# Substitutions in a nanobody designed against a phosphopantetheine binding protein

The target is a phosphopantetheine binding protein from Actinomycetes.

Target sequence: MTEAEFKEALAEFTTKTADELLMSDDLSELGVDSIAVYEFVMKIEDVVGRQDIEVTDTVSNLQDLYDRVLEAAEQHA

Starting nanobody, numbered sequentially rather than by an antibody scheme: QVQLVESGGRLVQTGGSLRLSCAASGDTDSLDVMGWFRQAPGKEREFVAAIDLRRDEPYYADSVAGRFTISRDNAKNTVALQMNSLKPEDTAIYYCAALALPEEWSFSFYWGQGTQVTVSS

Folding the sequences together gives this model.
């Protein structure tokens, strides 16, 4: 999954477009709810596969979240 | 850790009804969302329905709105999907999935094994 694909998937659940999202953006500023997170994880499932996913470390920005998605994808591939 | 076990999938006729169940075990008090996805052979996985467990608030895909009802039984840590007016295009493996979200982007996501629903014409 590229950064561009990641931003397009995430933007659907935020008030920003993919072009407006920066990898340094603070996740707490996006204002998403639990249903949005639920649907986001389903949307990235093509990359990470059907498996239990844990992001147990505190993630603070888009780069942190992206790094966890890439970790899951490497384990799946 | 949370384990999910689906049940209730079977063959039904078009126009029929079916109730799926998903039983959660383990650290179930941590869960914020439970719901259902489905996947037909050769197609992408599709969101069906979910319930926000904190607000008891259901959400549905447009393709199933008005026909399916998601509900919760807290005493059994079970979520049910009542499927009415079934159509052949509802044929799929139905997966239960759950999200624990203790902090906004710190999450755990769990899948069940899937249960087959087949709607014959």
């Amino acid at each position: 999954m590229t950064e561009a694909e990641f931003k397009e998937a995430l933007a659907e659940f935020t008030t920003k477009t993919a072009d407006e999202l920066l990898m340094s953006d603070d996740l707490s500023e996006l204002g998403v709810d639990s249903i949005a997170v639920y649907e986001f994880v389903m949307k990235i499932e093509d990359v990470v596969g059907r498996q239990d996913i844990e992001v147990t470390d505190t993630v603070s920005n888009l780069q942190d979240l992206y790094d966890r998605v890439l970790e899951a994808a490497e384990q799946h591939a | 850790q949370v384990q999910l076990v689906e049940s209730g999938g079977r063959l039904v006729q078009t126009g029929g009804s079916l109730r799926l169940s998903c039983a959660a075990s383990g650290d179930t008090d941590s869960l914020d969302v439970m719901g259902w996805f489905r996947q037909a052979p050769g197609k992408e996985r599709e969101f069906v329905a979910a319930i926000d467990l904190r607000r008891d608030e259901p959400y549905y895909a447009d393709s199933v709105a008005g026909r399916f009802t998601i509900s919760r039984d807290n005493a059994k840590n079970t979520v049910a999907l009542q499927m009415n007016s079934l159509k052949p295009e509802d044929t799929a493996i139905y997966y239960c999935a759950a999200l624990a979200l203790p902090e906004e982007w710190s999450f755990s996501f769990y899948w069940g094994q899937g249960t087959q629903v087949t709607v014959s014409s």

Every structure and binding outcome described here is a computational prediction, not a measurement.

(1) The model says that changing alanine 50 and leucine 99 to tryptophan weakens the interface relative to the starting design, which remains the reference. Before substitution, Ala50 in CDR2 and Leu99 in CDR3 both lie against target Tyr38, and Leu99 also meets target Val37. The mutant cannot be placed reliably. The large indole rings may crowd Tyr38, but their effects cannot be separated.

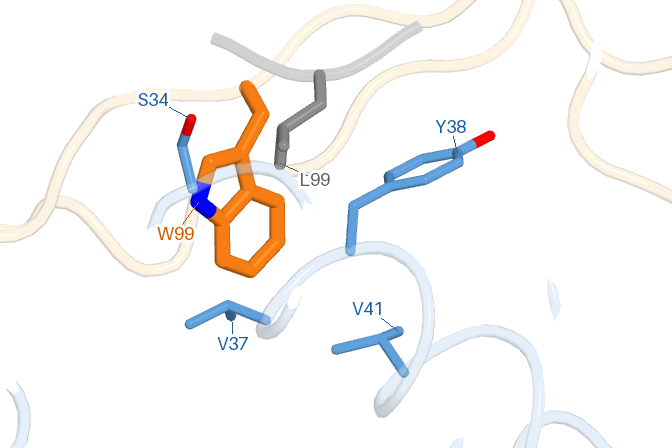
Leucine 99 to tryptophan near target Ser34, Val37, Tyr38 and Val41, with the old side chain gray, the new one orange and target residues blue. Dashes in these pictures mark polar contacts in a single prediction; only those that persist from model to model count as bonds in the text.

(2) With phenylalanine 109 changed to arginine, predicted engagement of the target wanes, and the reference stands. Phe109 in CDR3 covers target Tyr38 and Val41 while its backbone hydrogen-bonds to that of target Ile53. The mutant has no dependable binding geometry, plausibly because a charged group suits this nonpolar patch poorly.

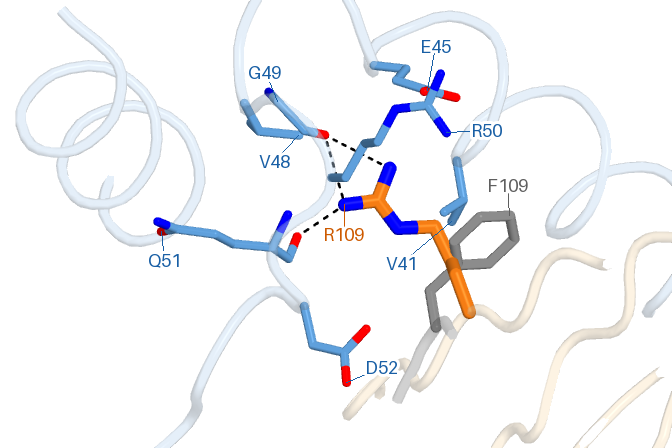
Phenylalanine 109 to arginine near target Val41, Glu45, Arg50 and Asp52.

(3) When methionine 34 to valine and glutamate 104 to methionine are modeled together, the complex is stabilized, and this mutant becomes the reference. Position 34 in CDR1 only grazes target Tyr38 with either side chain. In CDR3, Glu104 has no lasting contact, whereas Met104 rests against target Asp33, so removing a negative charge near that aspartate may help. Binder Asp52 gains a hydrogen bond to target Ser34, and binder Trp111 gains contact with target Met42 and a hydrogen bond to target Glu45. Binder Arg45 loses its salt bridge to that glutamate, and binder Tyr110 draws back from target Asp52. Neither substitution can be credited alone.

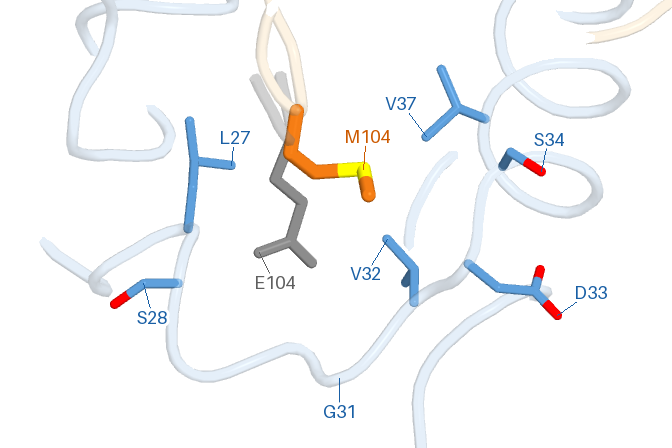
Glutamate 104 to methionine near target Val32, Asp33, Ser34 and Val37.

(4) The mutant combining phenylalanine 107 to leucine with phenylalanine 109 to isoleucine will presumably bind far more weakly than the reference, and is set aside. Phe107 in CDR3 contacts target Val41, Ile53 and Val55, and Phe109 contacts target Tyr38, Val41 and Glu45. Their backbones pair with target Val55 and Ile53, respectively. The mutant's position is uncertain. Both replacements are hydrophobic, which suggests that size or shape also matters here.

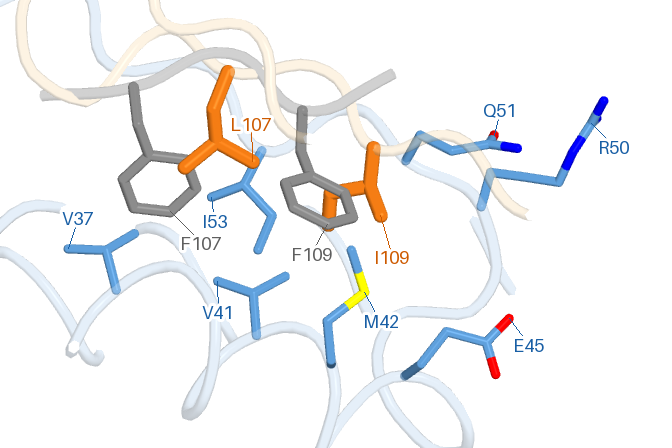
Phenylalanine 107 to leucine and phenylalanine 109 to isoleucine near target Val41, Met42, Glu45 and Ile53.

(5) Should arginine 55 to lysine be adopted, the target is expected to be held about equally tightly, so the reference is kept. Neither side chain at this CDR2 position contacts the target consistently, and the positive charge is conserved. A new salt bridge from binder Arg45 to target Asp46 and a contact from binder Met104 to target Val32 bring no evident benefit.

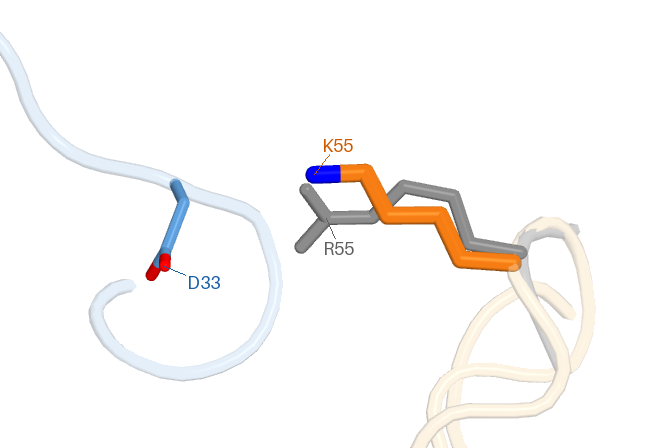
Arginine 55 to lysine near target Asp33.

(6) Grafting glycine 35 to lysine and tyrosine 110 to arginine onto the reference greatly loosens its predicted grip, and both are discarded. The backbone of Gly35 in CDR1 hydrogen-bonds to target Tyr38, while Tyr110 in CDR3 only brushes target Asp52. No reliable arrangement emerges for the mutant. A lysine could fill the space that glycine leaves for Tyr38, although the arginine may also contribute.

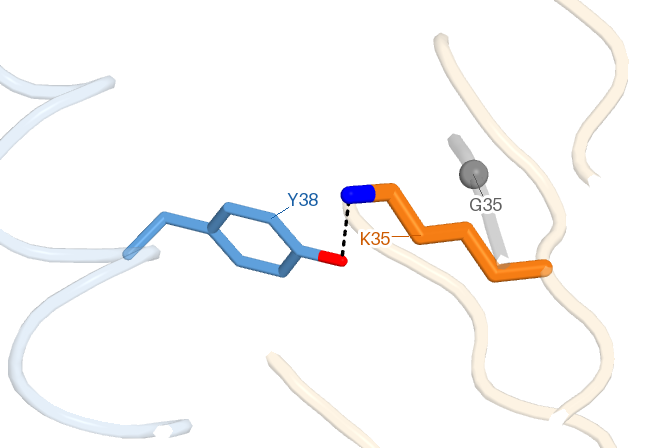
Glycine 35 to lysine beside target Tyr38.

(7) The model says that serine 108 to arginine leaves the interface about as strong as before, and the reference is unchanged. Ser108 in CDR3 lies against target Glu54. Arg108 keeps that contact and adds a salt bridge, and binder Phe107 also reaches Glu54. An exposed ion pair competes with water, which may explain the lack of gain.

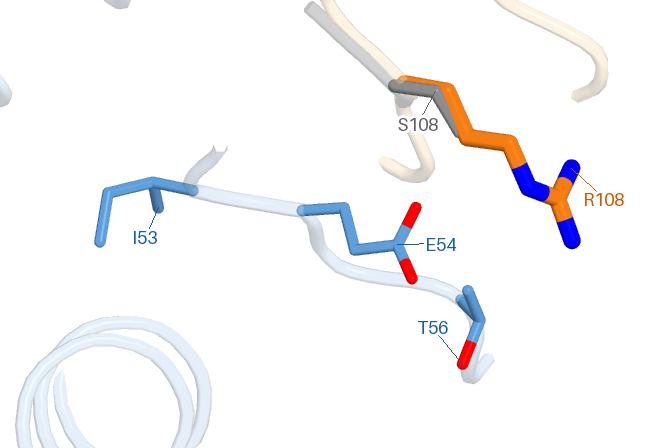
Serine 108 to arginine near target Ile53, Glu54 and Thr56.

(8) With phenylalanine 109 changed to leucine, predicted engagement intensifies, making this mutant the reference. Leu109 retains target Tyr38 and Val41 and exchanges target Glu45 for the nonpolar Met42, but loses the backbone bond to target Ile53. Binder Phe107 shifts from target Ile53 to Leu65, and binder Met104 gains target Val32 and Val37. The smaller side chain may let CDR3 settle better against the hydrophobic surface. The isoleucine of mutant 4 is similar in size, but branches closer to the backbone and comes with another substitution.

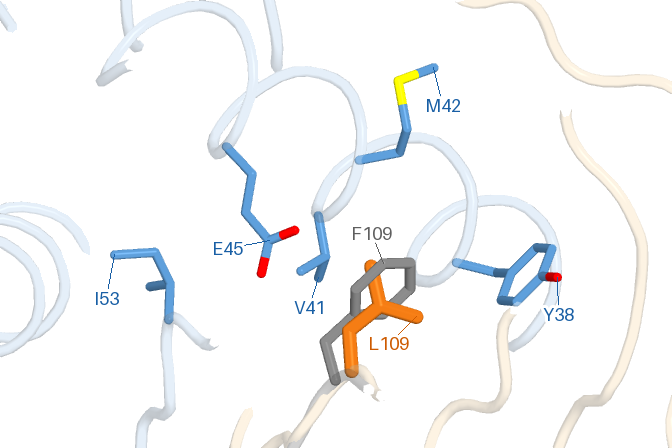
Phenylalanine 109 to leucine near target Tyr38, Val41, Met42, Glu45 and Ile53.

(9) When phenylalanine 107 to histidine and serine 108 to arginine are modeled together, the complex is strongly destabilized, and the pair is rejected. In the reference, Phe107 sits among target Val41, Val55 and Leu65, and Ser108 hydrogen-bonds to target Glu54. The mutant cannot be positioned with confidence. Because Arg108 is tolerated in mutant 7, albeit on an earlier reference, the likelier cause is a polar imidazole among aliphatic side chains.

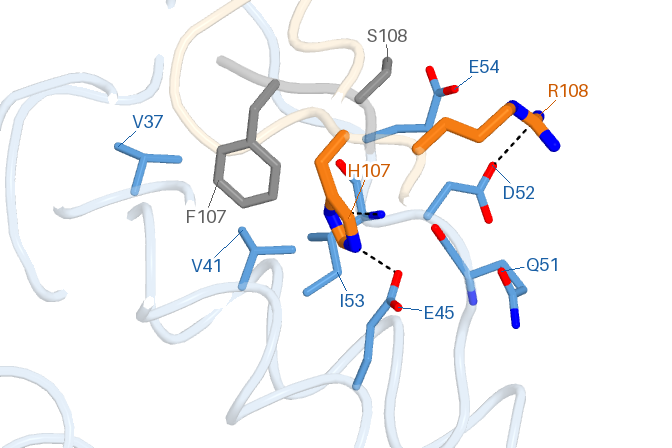
Phenylalanine 107 to histidine and serine 108 to arginine near target Val41, Ile53 and Glu54.

(10) The leucine 101 to tyrosine mutant will presumably bind far more weakly than the reference, which is retained. Leu101 in CDR3 fits against target Ser34 and Val37, at the start of a helix. With tyrosine, the model finds no convincing placement, suggesting that the longer, rigid ring and its hydroxyl do not fit there.

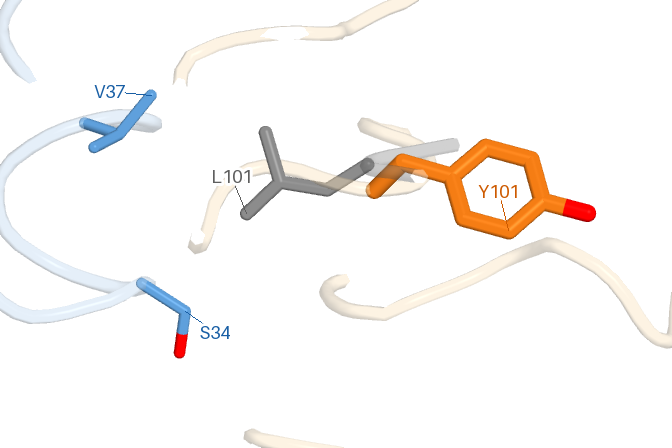
Leucine 101 to tyrosine beside target Ser34 and Val37.

(11) Should serine 108 to arginine be adopted on the present reference, the target is predicted to be held more tightly, and the substitution is carried forward. The serine's hydrogen bond to target Glu54 is lost, but Arg108 extends along target Asp52 and Glu54 and hydrogen-bonds to the backbone of target Gln51. The backbone of binder Trp36 also gains a hydrogen bond to target Tyr38. This mutant differs from mutant 7 only by Leu109, so the arginine's value appears to depend on its neighbor, perhaps through the way the loop sits.

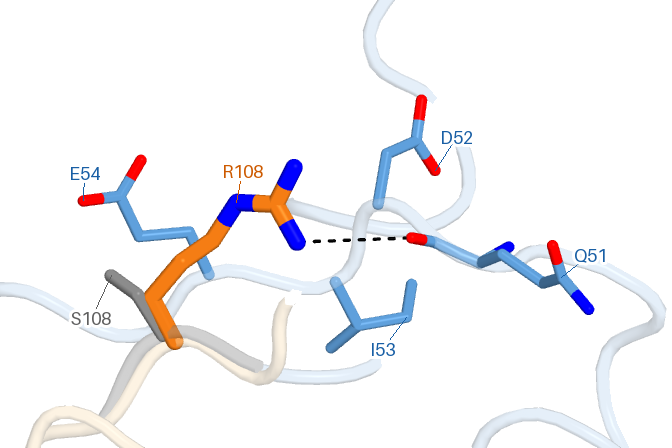
Serine 108 to arginine near target Gln51, Asp52, Ile53 and Glu54.

(12) Grafting serine 106 to valine onto the reference leaves its predicted grip essentially unchanged, and serine is kept. Ser106 in CDR3 hydrogen-bonds to the backbone of target Asp57. Valine, lacking a hydroxyl, leans on target Thr56 instead, while binder Arg108 gains a salt bridge to target Glu54. These gains and losses may roughly cancel.

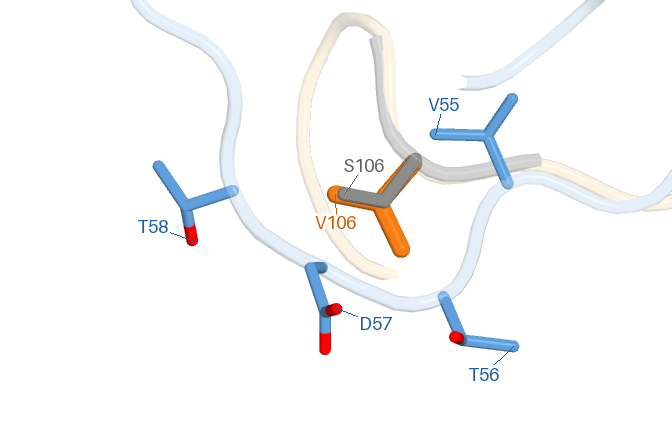
Serine 106 to valine near target Val55, Thr56, Asp57 and Thr58.

(13) The model says that alanine 98 to leucine weakens the interface, so the reference stands. Ala98 in CDR3 touches target Tyr38 only lightly, and Leu98 makes no persistent target contact. The contacts do not explain the decline, though added bulk could disturb the loop itself.

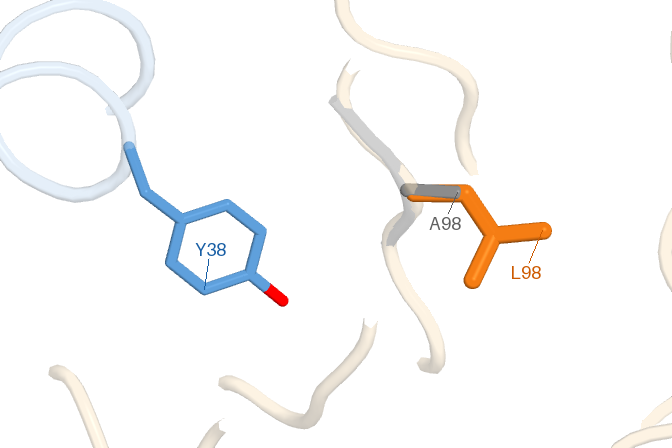
Alanine 98 to leucine near target Tyr38.

(14) With aspartate 32 changed to asparagine and serine 106 to valine, predicted engagement persists at about the same level, and neither is adopted. Position 32 in CDR1 has no regular target partner in either form. As in mutant 12, Val106 trades the bond to target Asp57 for contact with target Thr56, and binder Arg108 pairs with target Glu54. The asparagine appears to add nothing.

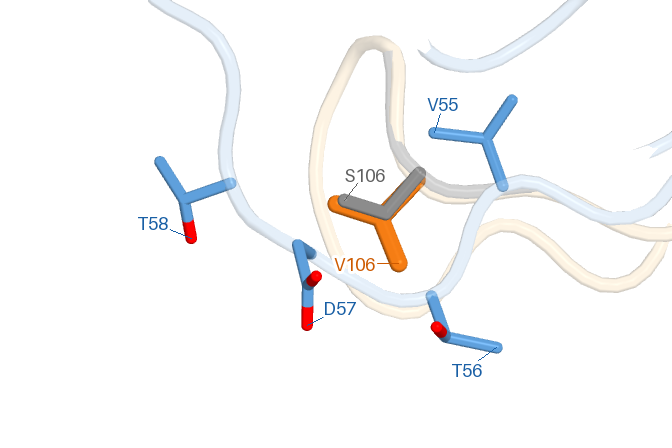
Serine 106 to valine near target Thr56, Asp57 and Thr58.

(15) When glutamate 103 to tyrosine and phenylalanine 107 to leucine are modeled together, the complex is greatly destabilized, and the reference is retained. Glu103 in CDR3 hydrogen-bonds to target Thr58, whereas Tyr103 finds no stable partner. Leu107 keeps target Val41 and Val55 but exchanges Leu65 for Ile53, and its backbone pairing moves from Val55 to Ile53, suggesting that the loop slips.

Elsewhere, binder Trp36, Phe37 and Asp52 lose their contacts with target Tyr38, Glu39 and Ser34, respectively. Binder Asp32 gains a hydrogen bond to target Ser34 and binder Trp111 meets target Arg50, but binder Arg45 also nears that like charge. Every mutant lacking Phe107 fares much worse, although each carries a second substitution.

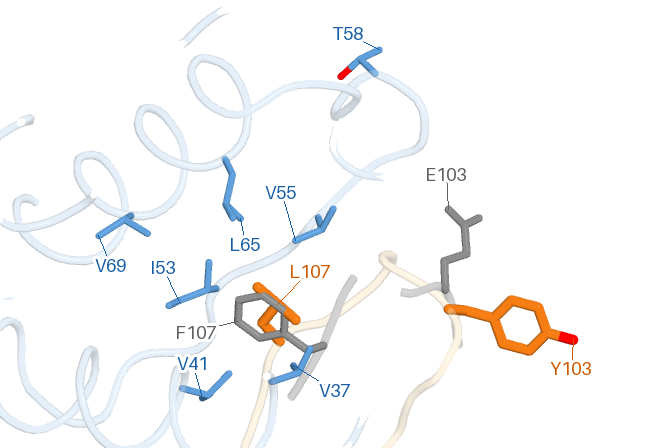
Glutamate 103 to tyrosine and phenylalanine 107 to leucine near target Val41, Ile53, Val55, Thr58 and Leu65.

(16) The aspartate 32 to asparagine mutant will presumably bind on par with the reference, which is kept. Neither side chain engages the target steadily, and the only new contact joins binder Leu109 to target Glu45. In agreement with mutant 14, the charge at position 32 seems unimportant.

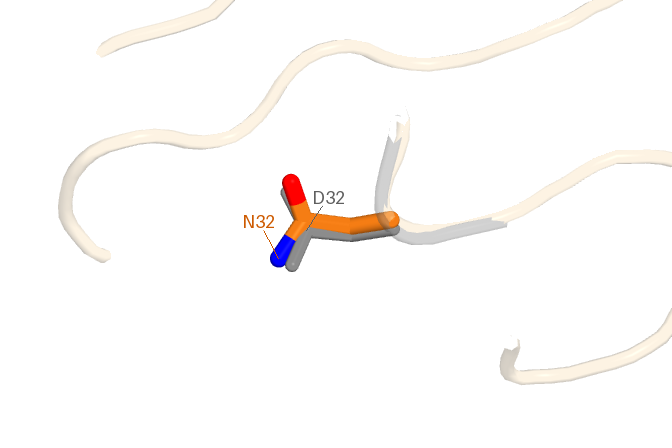
Aspartate 32 to asparagine, with no target residue close enough to be drawn.

The best design overall is mutant 11, which carries methionine 34 to valine, glutamate 104 to methionine, serine 108 to arginine and phenylalanine 109 to leucine. It is predicted to bind far better than the starting design, and its interface is modeled with confidence.

Final sequence: QVQLVESGGRLVQTGGSLRLSCAASGDTDSLDVVGWFRQAPGKEREFVAAIDLRRDEPYYADSVAGRFTISRDNAKNTVALQMNSLKPEDTAIYYCAALALPEMWSFRLYWGQGTQVTVSS

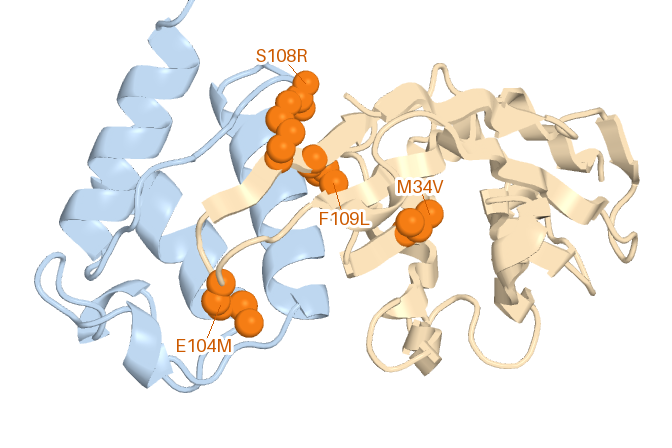
The final complex, with the target pale blue, the binder pale orange and side chains that differ from the start as orange spheres.

The predictions favor a binder that encloses target Tyr38 and covers the adjoining hydrophobic surface. Around that tyrosine, the binder offers small residues (Gly35, Ala50, Ala97), backbone hydrogen bonds from positions 35, 36 and 97, and nonpolar contacts from Val33, Phe37, Phe47 and Leu99. In CDR3, Trp105, never varied, spans target Leu10, Leu27, Val32, Val37, Phe40 and Leu65. Phenylalanine appears preferred at 107, where it meets target Val41, Val55 and Leu65, and leucine is favored at 101 and 109. Uncharged Met104 lies by target Asp33 and Val37, though its benefit is seen only together with Val34.

Along the target loop from Gln51 to Thr58, the favored binder has backbone pairing at 107, a hydrogen-bonding Glu103 and, with Leu109 present, arginine at 108. Binder positions 32, 55 and 106 tolerate the substitutions tried. The predictions argue against added bulk around target Tyr38 or at binder positions 98 and 101, against polar or charged side chains at 107 and 109, and against assuming that an extra surface salt bridge will strengthen binding.